# Side-chain substitutions in a nanobody against a Streptomyces carrier domain

Target, a carrier domain-containing protein from Streptomyces: MNTESVVNGNELEIAAMLEAAISADLELPDGQRVDWHMTFVELGLDSAAVVAVSGVAGERLGLEVPPEWLFDHPTIHDLARFLARKTSPEDDRV

Starting nanobody (VHH): QVQLQESGGGLVQPGGSLRLSCAASGSISSFNLVGWYRQAPGKQREQVATIFWDGFTTYADSVKGRFTISRDNAKNTVYLQMNSLKPEDTAVYYCNAKKLDSSGKPISSWGQGTQVTVSS

The two are predicted to dock like this:
């Protein structure tokens, strides 16, 4: 049986970090959530915001995060999964 | 379906310049990003320069100050001006354009590449 239901804390932490960066850029009220399944374009990010979010992600994860990855993995959910696979050697993502 | 064709590669001495062109068969302005990538023999493809739909640009650290990306929407062409070329810039250079379809799925178009050789 192949189960991929386990979400490690790294992926959830990355998603939360991306949501916080986007919420700050969009100046959303405290407590307002960002839909993790809407594309960054649908959320209203402009090019400067795309670059800024990729920069925050890179700083927090200790790796280079090119802005184009936000178009290869165009939602918080997709990008967080991808970045979780790219980070830390101690990640047990098989 | 937009097709991309690179041109302008060639052989140049260190310190020289080349201008690469990426001509699109349709509207280049419909893409969110257009970028130049390069791949040297035995190495992985790496990002060189990207221009966004609103004209914002980004560059790899290794080329900042030497390379300039620009776009001419009327000609459906993106350019890479490469100055102060070094032997380590030797590679096949590829143009790439990315956008999202109406369902939010990534679409990516690649050119066939143009060889740049900087001989010492």
């Amino acid at each position: 049986m192949n189960t991929e239901s386990v979400v490690n804390g790294n992926e959830l932490e990355i998603a939360a970090m991306l949501e916080a960066a986007i919420s700050a850029d969009l100046e959303l009220p405290d407590g307002q959530r960002v839909d993790w399944h809407m594309t960054f374009v649908e959320l209203g990010l402009d090019s400067a915001a795309v670059v800024a979010v990729s920069g925050v992600a890179g700083e927090r994860l200790g790796l280079e995060v090119p802005p184009e990855w936000l178009f290869d993995h165009p939602t918080i959910h997709d990008l967080a999964r991808f970045l979780a696979r790219k980070t830390s050697p101690e990640d047990d993502r098989v | 379906q937009v097709q991309l064709q690179e041109s302008g590669g060639g052989l140049v001495q260190p310190g020289g310049s080349l201008r690469l062109s990426c001509a699109a068969s349709g509207s280049i302005s419909s893409f969110n990003l257009v970028g130049w990538y390069r791949q040297a023999p035995g190495k992985q493809r790496e990002q060189v320069a990207t221009i966004f739909w609103d004209g914002f640009t980004t560059y790899a650290d290794s080329v900042k100050g030497r390379f300039t990306i620009s776009r001419d929407n009327a000609k459906n062409t993106v350019y890479l001006q490469m100055n102060s070329l070094k032997p380590e810039d030797t590679a096949v250079y590829y143009c790439n354009a990315k956008k999202l379809d109406s369902s939010g799925k990534p679409i990516s178009s690649w050119g066939q590449g143009t060889q740049v050789t900087v001989s010492s």

The target site comprised the helical residues Val41, Ser47, Ala48, Val50, Val51, Pro67, Glu68, Phe71 and Asp72, with Thr39, Leu45, Asp46 and Pro74 in loops. All three of the nanobody's binding loops (CDRs) reached it. Numbering is sequential along each chain, with no antibody scheme applied.

Every structure and every effect on binding here was computed, and none was measured. Each design was made from, and compared with, the best one so far, called the reference. Substitutions were always in the binder.

## 1. Asn32 to Leu

Introduced into the starting design, Asn32 to Leu produced a predicted gain in binding. This CDR1 position had touched target Phe71; leucine kept that contact and reached target Val41, while binder Phe52 also met Phe71. A nonpolar side chain probably suited these hydrophobic neighbours better than an amide. This design became the reference.

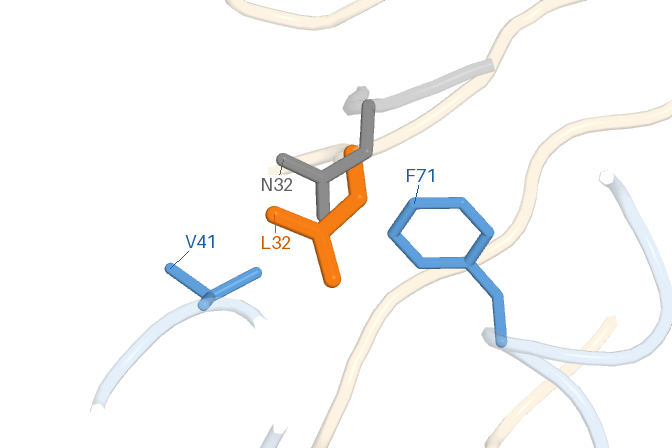
Asn32 to Leu beside target Val41 and Phe71, with the old side chain gray, the new one orange and target residues blue. Throughout, dashed lines are the polar contacts of just the one model drawn; only those that persist from model to model count as bonds in the text.

## 2. Trp53 to Met and Lys98 to Tyr

Trp53 to Met with Lys98 to Tyr was a probable large impairment. The complex could no longer be modelled reliably. Trp53 in CDR2 had covered target Asp46, Ser47 and Phe71, and Lys98 in CDR3 had formed a salt bridge with target Asp72. Losing either the broad ring or the positive charge could have been responsible.

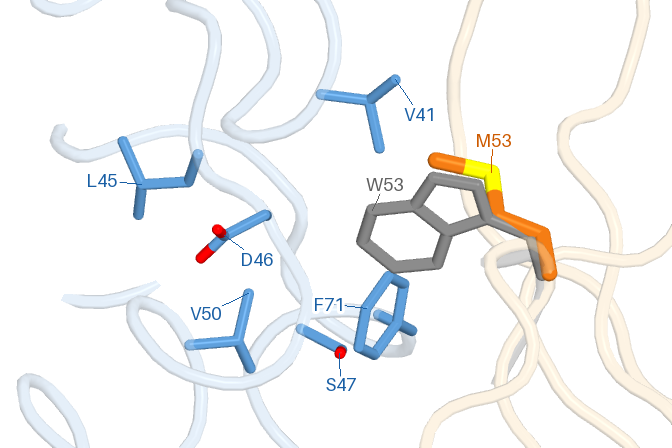
Trp53 to Met, laid onto the earlier pose, near target Asp46, Ser47 and Phe71.

## 3. Gly104 to Pro

The Gly104 to Pro mutant was predicted to be strongly affinity-reducing. Both residues only grazed target Thr39 and Pro74, but binder Phe52 lost its contact with target Phe71. Local contacts explained little; proline may have restricted a CDR3 backbone that needed glycine's freedom.

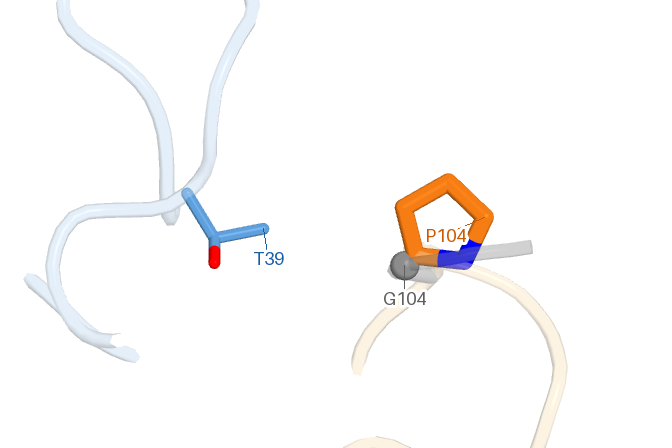
Gly104 to Pro near target Thr39.

## 4. Pro106 to His

Pro106 to His produced a large predicted loss in binding. The CDR3 proline had rested against target Asp72 and Pro74. Histidine kept Pro74, left Asp72, and lay against target Phe71, hydrogen-bonding to its backbone. Binder Lys98 also gained Phe71, but binder Leu100 lost Pro74. The new contacts apparently could not replace proline's compact fit.

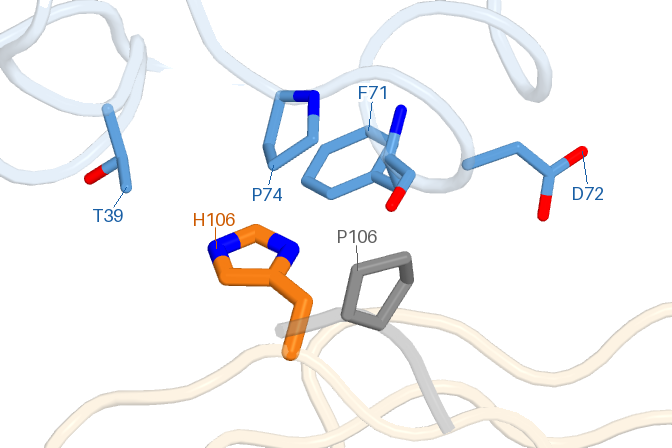
Pro106 to His among target Thr39, Phe71, Asp72 and Pro74.

## 5. Leu32 to Tyr and Thr58 to Val

Leu32 to Tyr with Thr58 to Val was a probable impairment. Tyrosine met target Val41 and Phe71 as leucine had, and valine in CDR2, like threonine, only brushed target Val51. These unchanged contacts did not explain the decline.

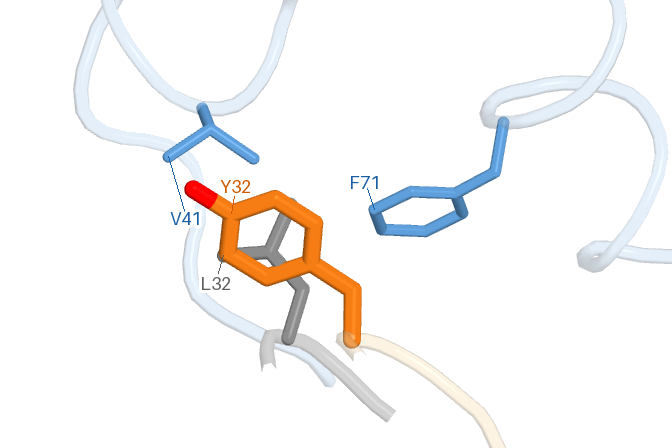
Leu32 to Tyr beside target Val41 and Phe71.

## 6. Phe56 to Leu and Thr58 to Ile

The mutant combining Phe56 to Leu and Thr58 to Ile was predicted to be affinity-enhancing. In CDR2, Leu56 kept target Ser47 but gave up Val51. Ile58 settled against target Pro67, whereas threonine had only skimmed Val51. A longer nonpolar side chain plausibly suited the proline ring, though this design could not separate the two effects. It became the reference.

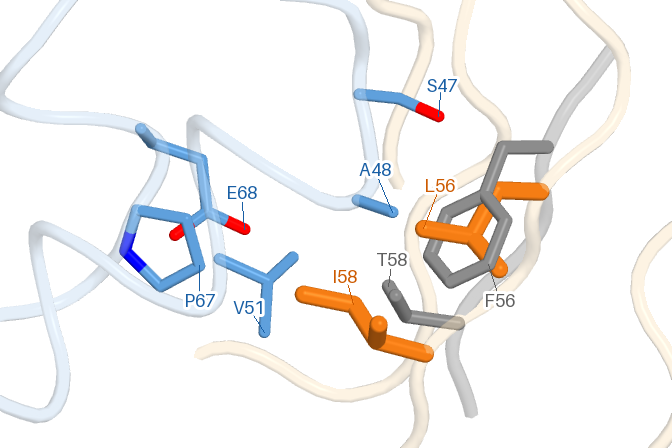
Phe56 to Leu and Thr58 to Ile near target Ser47, Val51 and Pro67.

## 7. Leu33 to His and Pro106 to Val

Together, Leu33 to His and Pro106 to Val produced a large predicted loss in binding. No dependable binding arrangement emerged. Leu33 in CDR1 had lain against target Glu68 and Phe71, and Pro106 against target Asp72 and Pro74. Added polarity at the first position or a looser backbone at the second might have been the cause.

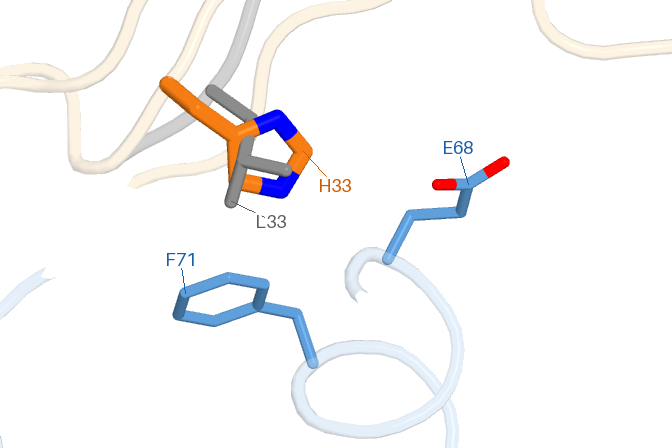
Leu33 to His with target Glu68 and Phe71.

## 8. Phe52 to Gly

Phe52 to Gly was a probable severe impairment. The binder's placement became uncertain. This CDR2 ring had spanned target Ser47, Val51, Pro67 and Phe71, so removing it presumably emptied the largely hydrophobic middle of the interface.

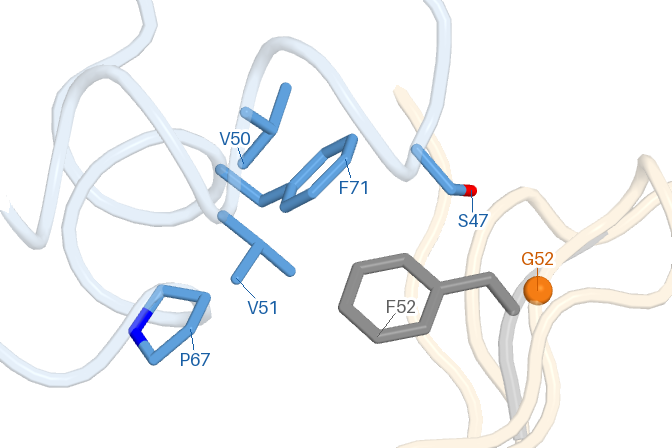
Phe52 to Gly among target Ser47, Val50, Val51, Pro67 and Phe71.

## 9. Leu32 to Thr and Asp54 to Lys

The mutant with Leu32 to Thr and Asp54 to Lys was classed as sharply lowering predicted affinity. It gave no trustworthy complex. Leu32 had contacted target Val41 and Phe71, and Asp54 in CDR2 had hydrogen-bonded to both the side chain and backbone of target Ser47. Threonine offers less nonpolar surface and lysine's side chain cannot accept hydrogen bonds, so either could have mattered.

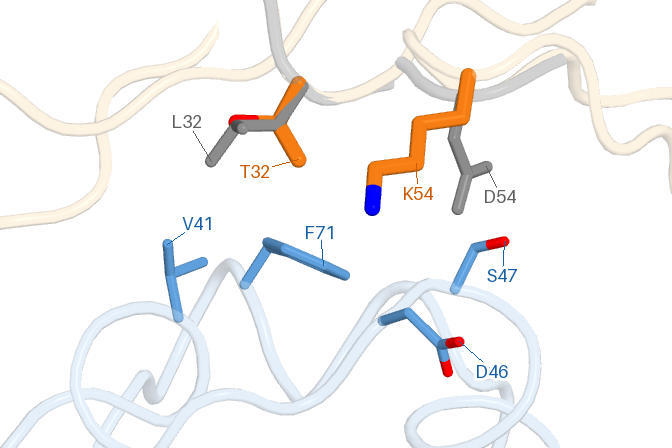
Asp54 to Lys and Leu32 to Thr, laid onto the earlier pose, near target Val41, Asp46, Ser47 and Phe71.

## 10. Leu33 to Tyr

Introduced alone, Leu33 to Tyr produced a steep loss in computed binding. Leucine's fit against target Glu68 and Phe71 gave way to an unsettled complex. The space there may have been too tight for a rigid ring with a polar tip.

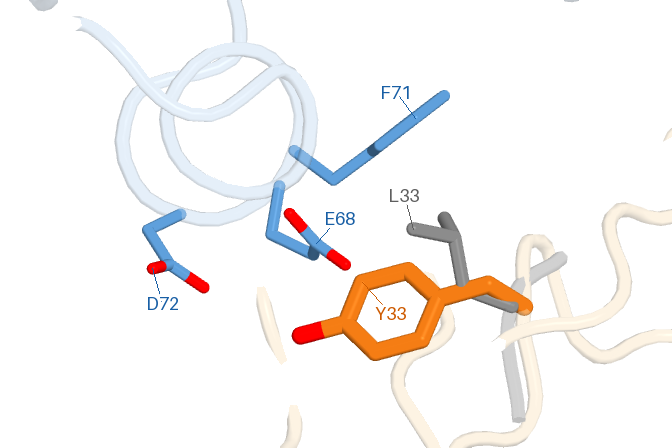
Leu33 to Tyr with target Glu68, Phe71 and Asp72.

## 11. Phe52 to Ile

Phe52 to Ile was a probable major impairment. As with glycine, the binder could not be placed with confidence. Hydrophobicity alone seemed insufficient: bridging target Ser47, Val51, Pro67 and Phe71 likely required the reach and flat face of the ring.

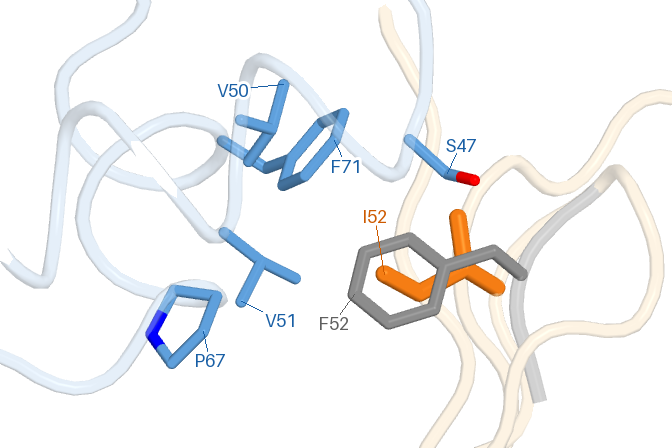
Phe52 to Ile among target Ser47, Val50, Val51, Pro67 and Phe71.

## 12. Leu33 to Arg

The Leu33 to Arg mutant was predicted to be strongly affinity-reducing. Arginine might in principle have paired with target Glu68, but no reliable complex formed in the prediction. Like histidine and tyrosine, it was larger and more polar than leucine, which suggested that the spot beside target Phe71 preferred a compact hydrophobic residue.

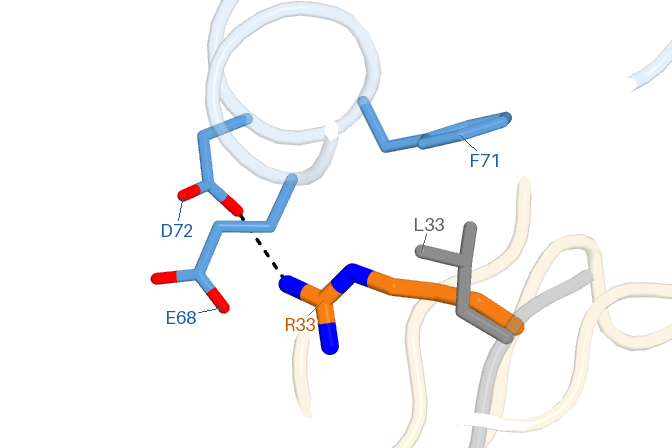
Leu33 to Arg with target Glu68, Phe71 and Asp72.

## 13. Phe31 to Tyr and Val34 to His

Phe31 to Tyr with Val34 to His produced a predicted gain in binding. Neither CDR1 position touched the target consistently before or after, so contacts offered no explanation. One or both may have helped position the intervening Leu32 and Leu33. This design became the reference.

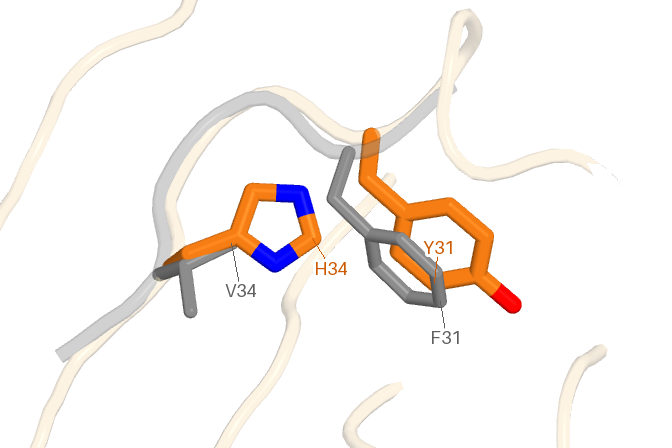
Phe31 to Tyr and Val34 to His, with no target residue close enough to be drawn.

## 14. Leu32 to Ile and Ile58 to Phe

Leu32 to Ile with Ile58 to Phe was a probable large impairment. Position 32, now touching only target Phe71 in the reference, kept that contact. Phe58 added target Val51 to Pro67, while binder Phe52 gained target Val50 and binder Lys98 gained target Glu68. However, binder Asp54 lost its hydrogen bond to the target Ser47 backbone. The larger ring may have shifted CDR2, although Ile32 could also have contributed.

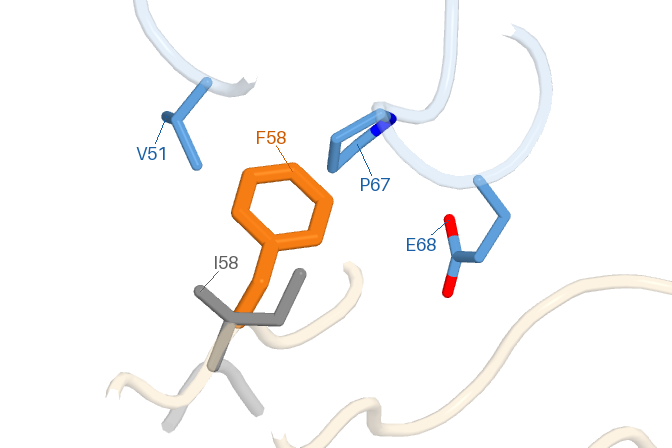
Ile58 to Phe near target Val51, Pro67 and Glu68.

## 15. Leu56 to Phe

The Leu56 to Phe mutant was predicted to be affinity-reducing. The restored ring kept target Ser47 and regained Val51, but binder Phe52 exchanged target Pro67 for Val50. This isolated a preference for leucine in this background, perhaps because the smaller side chain left Phe52 better seated.

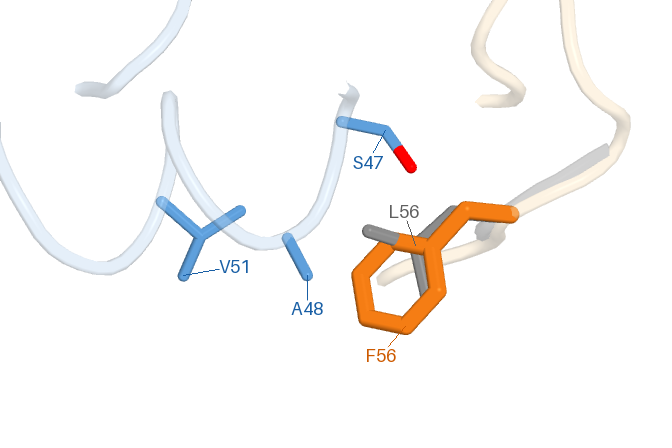
Leu56 to Phe near target Ser47, Ala48 and Val51.

## 16. Leu32 to Trp and Leu56 to Gln

Leu32 to Trp with Leu56 to Gln produced a large predicted loss in binding. Tryptophan reached target Val41 as well as Phe71, and glutamine stayed against target Ser47. The contacts did not account for the loss; bulk at 32 and polarity at 56 were both candidates.

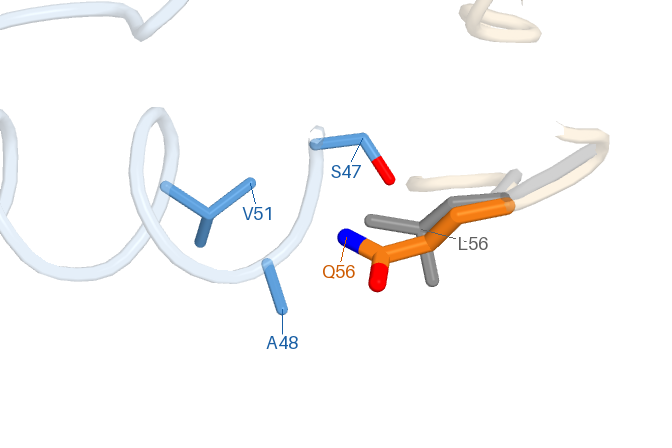
Leu56 to Gln near target Ser47, Ala48 and Val51.

## 17. Leu32 to Asp and Leu56 to Phe

Leu32 to Asp with Leu56 to Phe was a probable severe impairment. Aspartate stayed against target Phe71, and Phe56 again added target Val51. Binder Thr50 gained a contact with target Glu68, while binder Phe52 lost Phe71. Since Phe56 alone had cost less, the charge beside a hydrophobic ring probably deepened the loss.

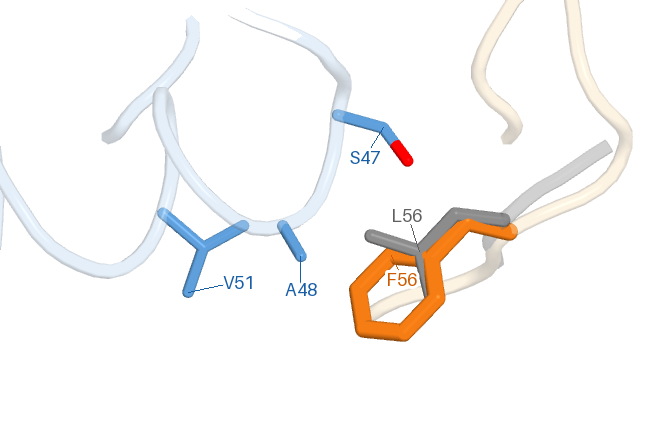
Leu56 to Phe near target Ser47, Ala48 and Val51.

## 18. Leu32 to Ile and Gly104 to Asp

The mutant with Leu32 to Ile and Gly104 to Asp was expected to be strongly affinity-reducing. Ile32 kept target Phe71. Asp104 made firmer contact with target Thr39 than glycine had, but brought its negative charge near target Glu42, and binder Phe52 lost target Pro67. Repulsion, lost backbone freedom or isoleucine's branching could each have contributed.

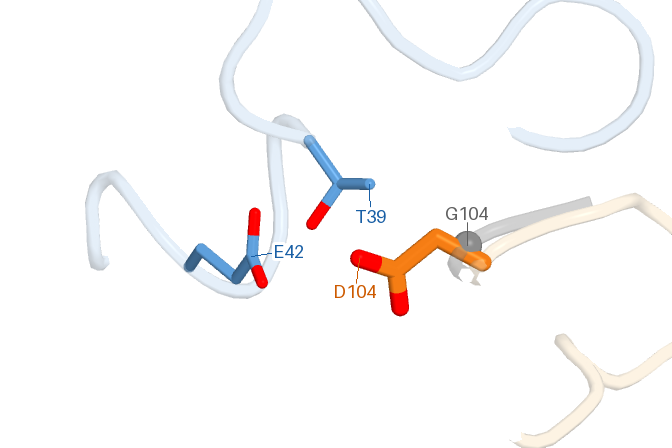
Gly104 to Asp near target Thr39 and Glu42.

## The resulting design

Design 13 was the best overall, with a confidently modelled interface and far better predicted binding than the start. It carried Phe31 to Tyr, Asn32 to Leu, Val34 to His, Phe56 to Leu and Thr58 to Ile.

Final sequence: QVQLQESGGGLVQPGGSLRLSCAASGSISSYLLHGWYRQAPGKQREQVATIFWDGLTIYADSVKGRFTISRDNAKNTVYLQMNSLKPEDTAVYYCNAKKLDSSGKPISSWGQGTQVTVSS

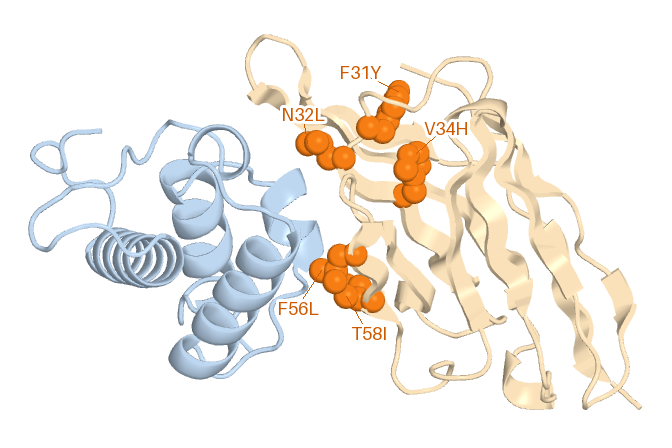
The final complex, with the target pale blue, the binder pale orange and side chains that differ from the start as orange spheres.

## What this target wants from a binder

The predictions favored a hydrophobic cluster around target Phe71: leucines at binder positions 32 and 33, the Phe52 ring extending to target Val51 and Pro67, and Trp53. Beside it, they favored aliphatic residues, with Leu56 against target Ser47 and Ile58 against target Pro67. Binder Leu100 and Pro106 covered target Pro74, and position 104 fared best as glycine. Tyr31 and His34 were favored as a pair, without steady target contact.

The preferred design's polar anchors were binder Asp54 to target Ser47, binder Lys98 to target Asp72, and binder Thr50 to target Glu68. Trp53, Asp54, Lys98 and Ile58 were never changed alone, and Thr50 and Leu100 not at all, so their individual importance remained uncertain.

The predictions disfavored shrinking binder Phe52, placing larger polar residues at 33, restoring phenylalanine at 56, and replacing Gly104 or Pro106. They also cautioned against negative charge beside target Phe71 or Glu42. Extra contacts were a poor guide, since several designs gained them while predicted binding fell.